Mutational analysis of a minibinder against a plasmid stabilization system protein

The target, a Chitinophagaceae plasmid stabilization system protein or possibly one domain of it, had the sequence: MQYKIEIRPLAAMEIIEAYDWYQEQKSGLGAEFLAELDQFYDTLYRNPQTYSYYDKPVRQGKVNRFPYTVAYEIFDTTIVIYSVFMYRQNPDKKRIK

The starting minibinder, 67 residues long, had the sequence: QKEAIKSIIKKIRKALKNVKKILEKIIKVQKKGGKDSRKKLRKLYKKLNEAFEYFIKLVRELMKFMA

Here is the predicted structure of the unmutated complex.
């Protein structure tokens, strides 16, 4: 079975904001963040049901080393990434009505 | 030498700028709305995913050189 991952605009924006922030902290740290996110993608490709439901049918898993959570849903062979947000707070989601 | 790394870094910066530009277009279409917005958003979502995958691929290539 071959899965396809689609990213929603919110999630893409959140990843880019995290990347920019980590690069400002230390050169190369943003690339490390994206490498861990890429590993998360590989896990989803192998078994998209790896992570538990947060709020059915939405699943949620943590990115290694970084305090970010990925929220996603499985639609047949398509995995849709809804958001990538910092674990300890959701200020951007509260501000988006 | 380090010419490959410099080339990839330049491509990453360009790819990131492109992703940001597509996101800005999506936000504008969402705010404007209208009857054509669903068709426009479908095209932009496709472009976003292609651009984002390319950006991630470049970062992956850079990490191989830094390993």
């Amino acid at each position: 079975m071959q899965y396809k991952i689609e990213i929603r605009p919110l999630a893409a924006m959140e990843i880019i904001e995290a990347y920019d922030w980590y690069q400002e902290q230390k050169s190369g740290l943003g690339a490390e963040f994206l490498a861990e996110l890429d590993q998360f993608y590989d896990t989803l490709y192998r078994n998209p049901q790896t992570y538990s439901y947060y709020d059915k049918p939405v699943r949620q898993g943590k990115v290694n080393r970084f305090p970010y959570t990925v929220a996603y849903e499985i639609f047949d062979t398509t995995i849709v990434i809804y958001s990538v947000f910092m674990y300890r707070q959701n200020p951007d989601k509260k501000r988006i009505k | 030498q380090k010419e490959a790394i410099k080339s990839i870094i330049k491509k990453i910066r360009k790819a990131l700028k492109n992703v940001k530009k597509i996101l800005e277009k999506i936000i504008k279409v969402q705010k404007k709305g209208g009857k054509d917005s669903r068709k426009k958003l479908r095209k932009l979502y496709k472009k976003l995913n292609e651009a984002f995958e390319y950006f991630i691929k470049l970062v992956r290539e850079l990490m191989k050189f830094m390993a």

The site spanned a target strand carrying Glu6 and Ile7, the adjoining loop residue Arg8, a helix running from Pro9 through Asp20, and a second helical stretch including Ala31, Leu34, Ala35 and Asp38. The binder lay across it with two helices. Nothing was tested in an assay: all structures and all effects on binding came from a model's predictions. A script chose the mutations, and each design was built on and compared with the best one so far, called the template.

1. N49L was predicted to impair binding severely. Binder Asn49, on helix 2, had hydrogen-bonded to the backbone of target Ile7, and with leucine the model could not place the binder reliably. A leucine side chain cannot form hydrogen bonds, so the loss of a polar anchor on the target strand was the likely cause.

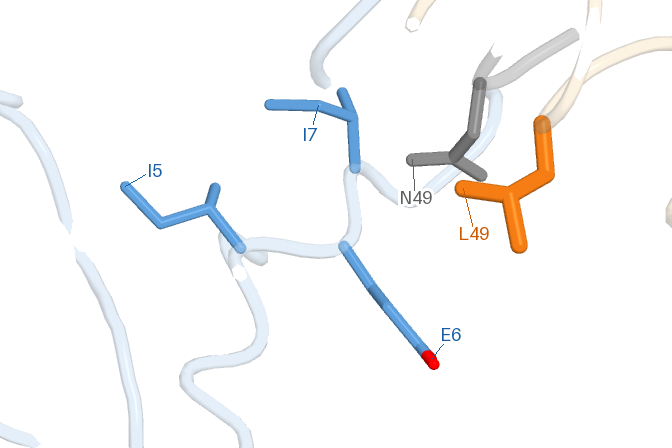
N49L near target Ile5, Glu6 and Ile7, with the old side chain in gray, the new one in orange and the target residues in blue. Each close-up shows one of several predicted models, with close polar atoms joined by dashes; the description keeps to bonds found in a majority of the models.

2. F52T also gave a far poorer predicted binder. The ring of binder Phe52, on helix 2, had rested against target Ile7, Ala12 and Ile15, and the mutant had no dependable binding position. Threonine is short and partly polar, and probably could not cover this hydrophobic patch between strand and helix.

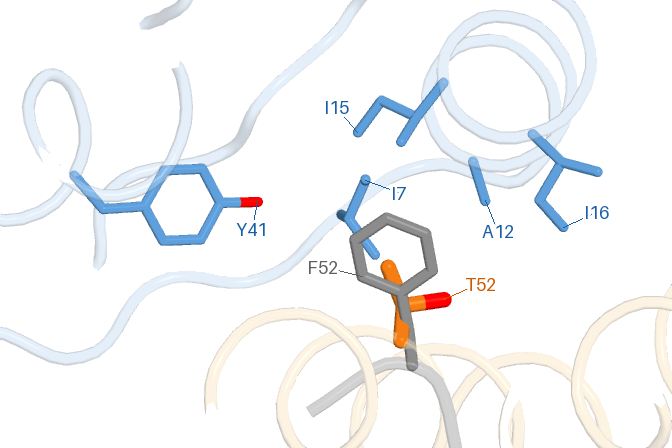
F52T with target Ile7, Ala12, Ile15, Ile16 and Tyr41.

3. L16M left predicted binding essentially unchanged. At this position on binder helix 1, methionine touched target Ile16 and Tyr19 just as leucine had, as might be expected of a similarly sized hydrophobic residue. The starting design remained the template.

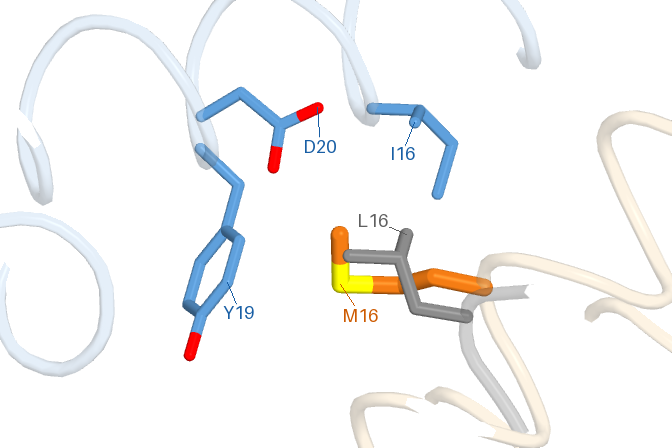
L16M beside target Ile16, Tyr19 and Asp20.

4. With I26M/F55L, the modelled interaction got stronger, and this design became the template. On binder helix 1, Met26 kept isoleucine's contact with target Pro9. On helix 2, Phe55 had lain against target Tyr19 and Leu34, whereas Leu55 only grazed Leu34. Elsewhere, binder Tyr45 gained a hydrogen bond to target Glu6 and binder Val59 reached target Ala35, while binder Leu16 left target Ile16. Removing the ring may have let the helices settle differently, but neither mutation could be credited alone.

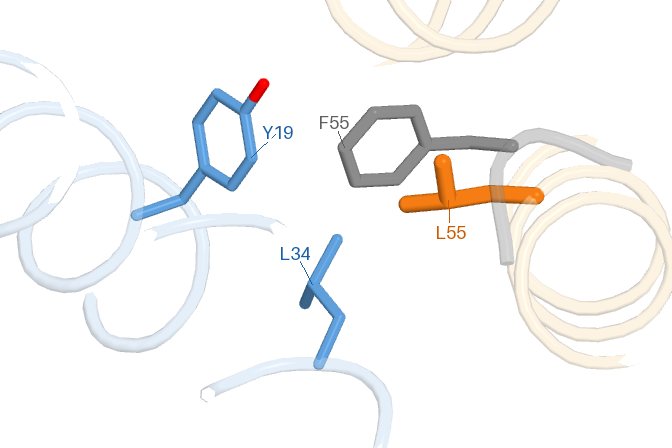
F55L next to target Tyr19 and Leu34.

5. The predicted effect of V59Y was strongly negative. Binder Val59, on helix 2, had fitted against target Leu34 and Ala35, and with tyrosine no convincing complex emerged. The helices presumably approached too closely here to accommodate an aromatic ring.

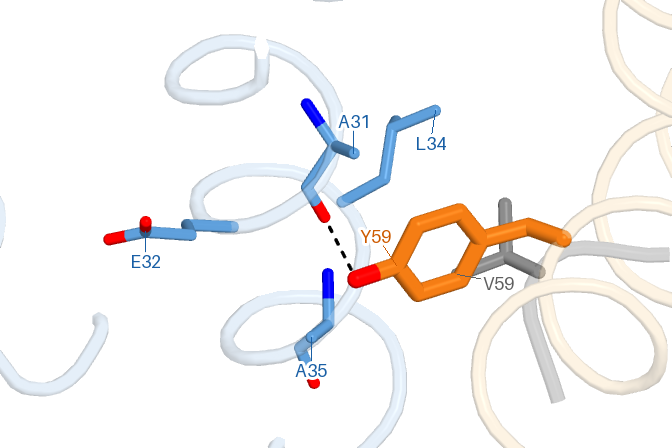
V59Y facing target Ala31, Glu32, Leu34 and Ala35.

6. R60Y was expected to hurt binding badly. Binder Arg60, on helix 2, had formed a salt bridge with target Asp38; tyrosine lay against Asp38 and hydrogen-bonded to it and to target Gln39. Binder Leu16, Val59 and Met66 gained contacts, but binder Leu48 left target Pro9, and binder Asn49 lost both its contact with target Glu6 and its bond to the Ile7 backbone. The neutral ring apparently replaced the charge pair poorly and shifted the binder off its strand anchor.

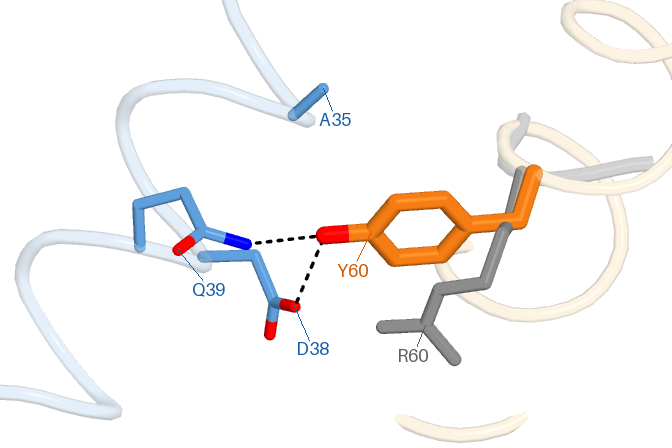
R60Y with target Ala35, Asp38 and Gln39, the old binder laid onto the new pose.

7. L23R/V59A made the modelled interaction much weaker. On binder helix 1, Leu23 had covered target Pro9, Ala12 and Met13, and arginine retained only Pro9 and Met13. On helix 2, Ala59 kept target Leu34 but lost Ala35. Binder Leu48 also lost target Ala12, although binder Leu16 regained target Ile16. Either a charge on a nonpolar surface or the gap left by alanine could have been responsible.

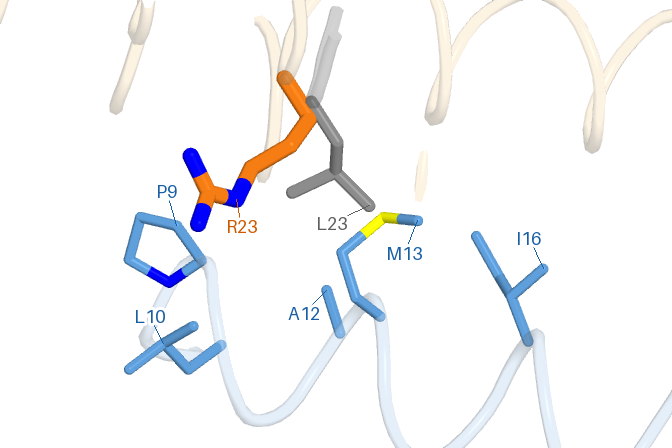
L23R among target Pro9, Leu10, Ala12, Met13 and Ile16.

8. K2L/N49Q had a neutral predicted effect, and the template was kept. Binder position 2, at the start of helix 1, had no lasting contact with the target as either residue. Binder Gln49 reproduced asparagine's contact with target Glu6 and its hydrogen bond to the Ile7 backbone. Set beside N49L, this suggested that the amide mattered more than side-chain length.

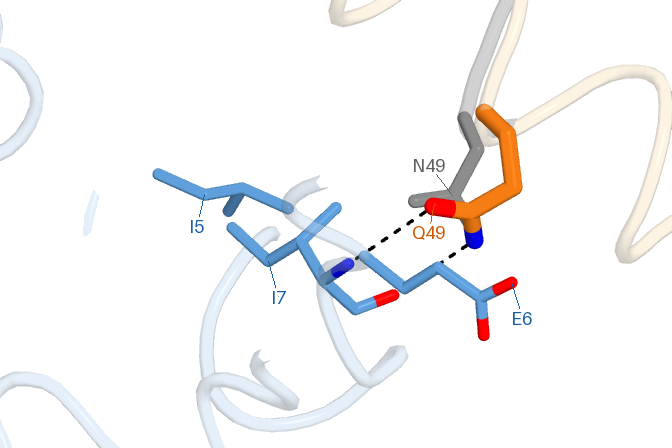
N49Q alongside target Ile5, Glu6 and Ile7.

9. Y45R/I56Y, both on binder helix 2, was a poorer predicted binder. Tyr45 had hydrogen-bonded to target Glu6 and leaned on Arg8 and Pro9; arginine lost these contacts and brought its positive charge close to that of Arg8. Binder Tyr56 kept isoleucine's contact with target Asp38 and added target Tyr41. Repulsion and lost packing at position 45 were a plausible explanation, though that mutation was not tried alone.

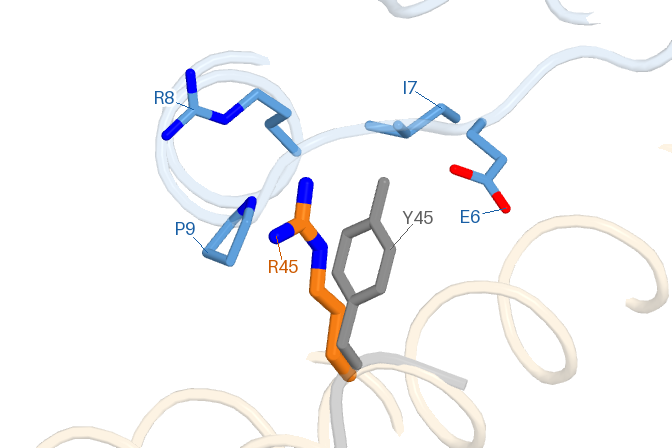
Y45R near target Glu6, Ile7, Arg8 and Pro9.

10. L55M made no appreciable difference to predicted binding. Methionine on binder helix 2 met target Leu34 more fully than leucine had, but the closer contact brought no evident benefit. Either aliphatic side chain seemed adequate, and Leu55 stayed in the template.

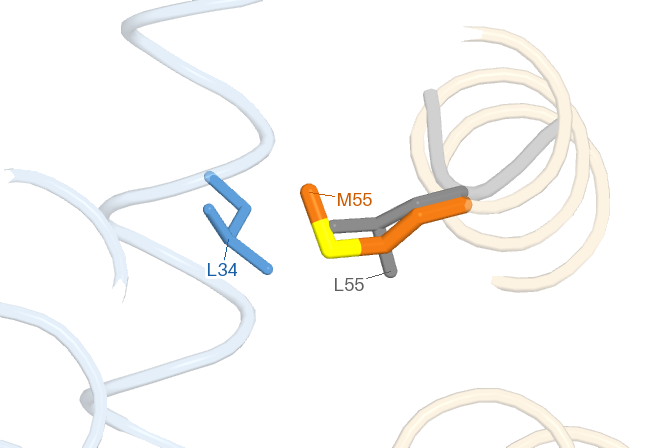
L55M opposite target Leu34.

11. L16R was expected neither to help nor to hurt. Binder Leu16 had touched only target Tyr19 in this template, whereas arginine also reached target Ile16 and formed a salt bridge with target Asp20. Binder Asn49 meanwhile lost its contact with target Glu6. The salt bridge may have added little because binder Lys20 was already available to pair with Asp20, and the mutation was not retained.

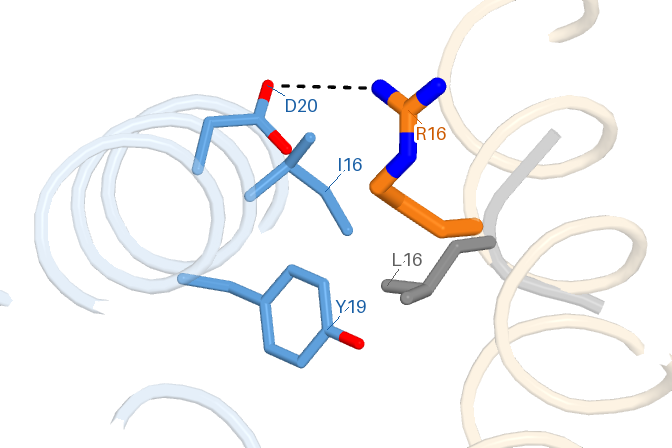
L16R with target Ile16, Tyr19 and Asp20.

12. L16H/I56A was predicted to impair binding. Binder His16 kept target Tyr19, added Ile16 and hydrogen-bonded to Asp20, while binder Ile12 and Phe52 gained contacts with target Tyr19 and Ile16, respectively. On helix 2, however, Ala56 scarcely reached target Asp38, against which isoleucine had rested. That lost packing may have outweighed the gains, but histidine could not be excluded as the cause.

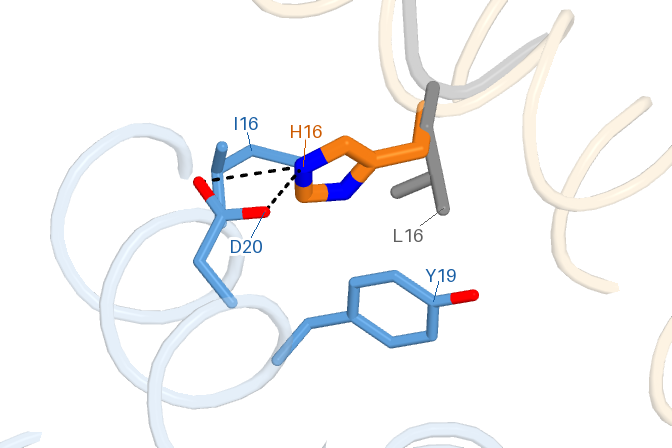
L16H beside target Ile16, Tyr19 and Asp20.

13. For Y45V/L48F, the predicted effect was heavily negative. On binder helix 2, Tyr45 had engaged target Glu6, Arg8 and Pro9, and Leu48 had sat against target Pro9 and Ala12. The model found no trustworthy arrangement for the mutant. Valine lacks tyrosine's reach and hydroxyl, and phenylalanine may have crowded the start of the target helix, but their effects could not be separated.

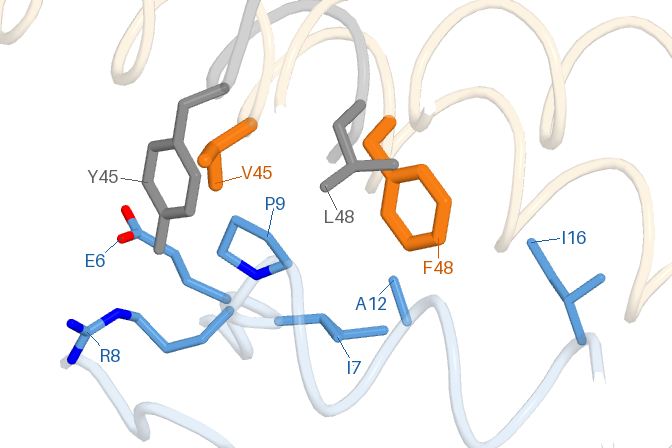
Y45V/L48F with target Glu6, Ile7, Arg8, Pro9, Ala12 and Ile16.

14. The modelled interaction got far weaker with L48H. Histidine kept binder Leu48's contact with target Ala12 but lost Pro9. The neighbouring binder Tyr45 moved from target Arg8 and Pro9 to Ile7, and binder Asn49 lost target Glu6. A flat, polar ring seemed to fit this nonpolar spot poorly, unsettling the residues around it.

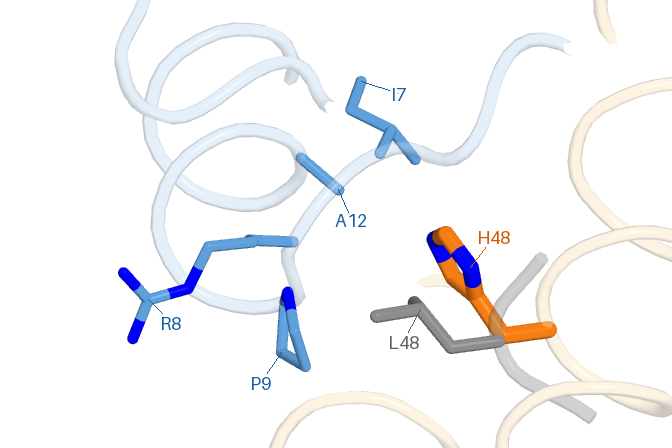
L48H near target Ile7, Arg8, Pro9 and Ala12.

15. L16A was expected to help binding, and it was carried into the template. Alanine preserved leucine's contact with target Tyr19, and binder Ile12, one turn earlier on helix 1, now met that ring as well. The smaller side chain may have made room for Ile12. The same contact had appeared in the unfavorable L16H/I56A design, however, so it did not guarantee a gain.

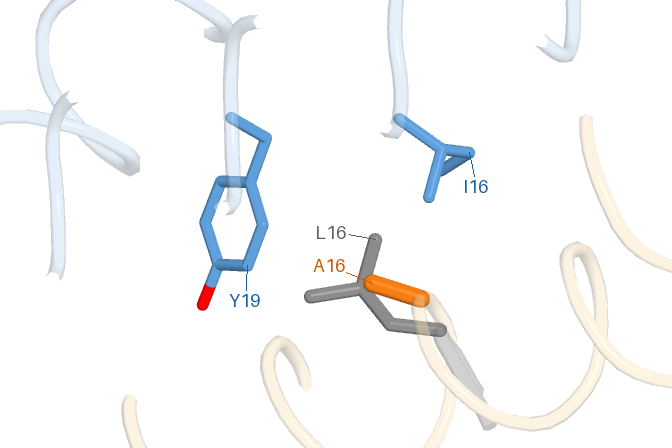
L16A next to target Ile16 and Tyr19.

16. A16F/Y45W was a much poorer predicted binder. Binder Phe16 extended beyond target Tyr19 to Ile16 and Leu34. Binder Trp45 kept tyrosine's contacts with target Arg8 and Pro9, and also touched Ile7 and hydrogen-bonded to its backbone. However, binder Ile12 lost target Tyr19 and binder Leu55 lost target Leu34. The larger rings may have displaced neighbouring side chains, although neither mutation could be blamed individually.

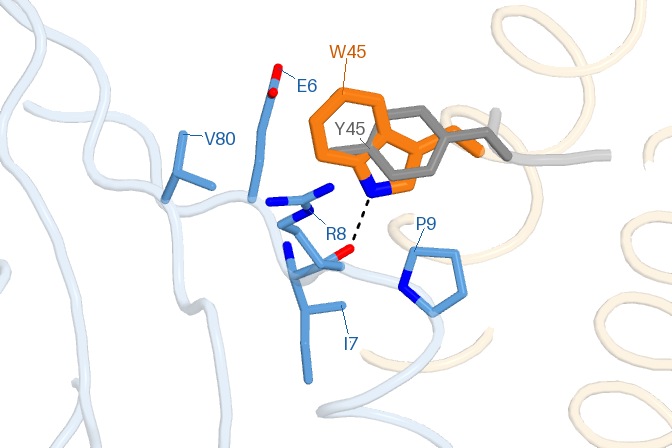
Y45W with target Glu6, Ile7, Arg8, Pro9 and Val80.

17. M63K was predicted to improve binding and was adopted. Binder Met63, near the end of helix 2, had rested on target Ala35. Lysine kept that contact and added a salt bridge to target Asp38, which also paired with binder Arg60. Lysine probably suited the position because its hydrocarbon stem could lie over the alanine while its charged tip reached the acid.

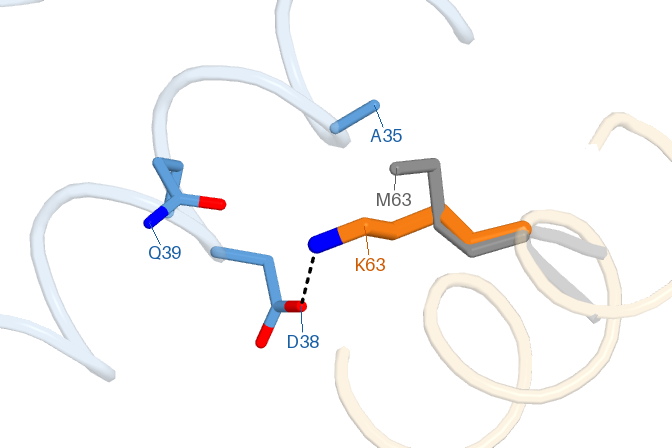
M63K facing target Ala35, Asp38 and Gln39.

The last design was the best overall, carrying L16A/I26M/F55L/M63K. It was a far better predicted binder than the starting design, and its interface was modelled with confidence.

Its sequence was: QKEAIKSIIKKIRKAAKNVKKILEKMIKVQKKGGKDSRKKLRKLYKKLNEAFEYLIKLVRELKKFMA

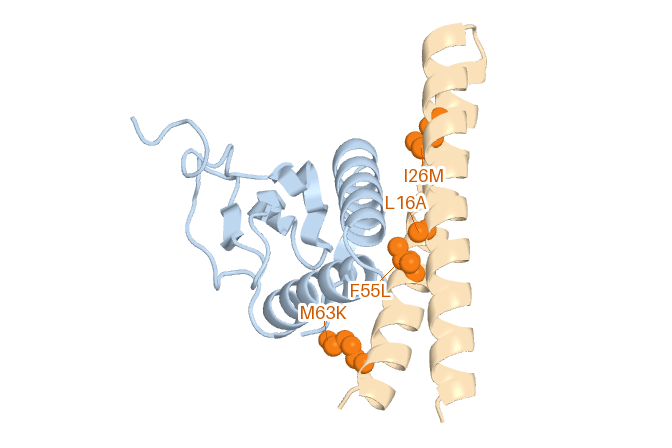
The final complex, with the target in pale blue, the binder in pale orange and the side chains that differ from the start as orange spheres.

The predictions favored a binder with a hydrophobic centre and polar anchors at either end. At the centre, binder Phe52 covered target Ile7, Ala12 and Ile15, and binder Leu48 fitted against Pro9 and Ala12. Binder Leu23 and Met26 also met the start of this target helix, though they were only changed alongside other positions. At one end, an amide at binder position 49 held the backbone of target Ile7, with binder Tyr45 spanning Glu6, Arg8 and Pro9. At the other, positive side chains at binder positions 60 and 63 paired with target Asp38. Modest nonpolar residues were favored elsewhere on the binder: alanine at 16 against target Tyr19, leucine or methionine at 55 against Leu34, and valine at 59 against Leu34 and Ala35.

The changes to avoid, according to the predictions, were removing the amide at binder position 49 or the charge at 60, putting a small polar residue at 52, and placing a ring at 48 or 59. Designs with arginine at 23 or 45, or alanine at 56, also fared worse, though each carried a second mutation. Extra contacts did not by themselves make a better predicted binder, particularly when they displaced existing ones.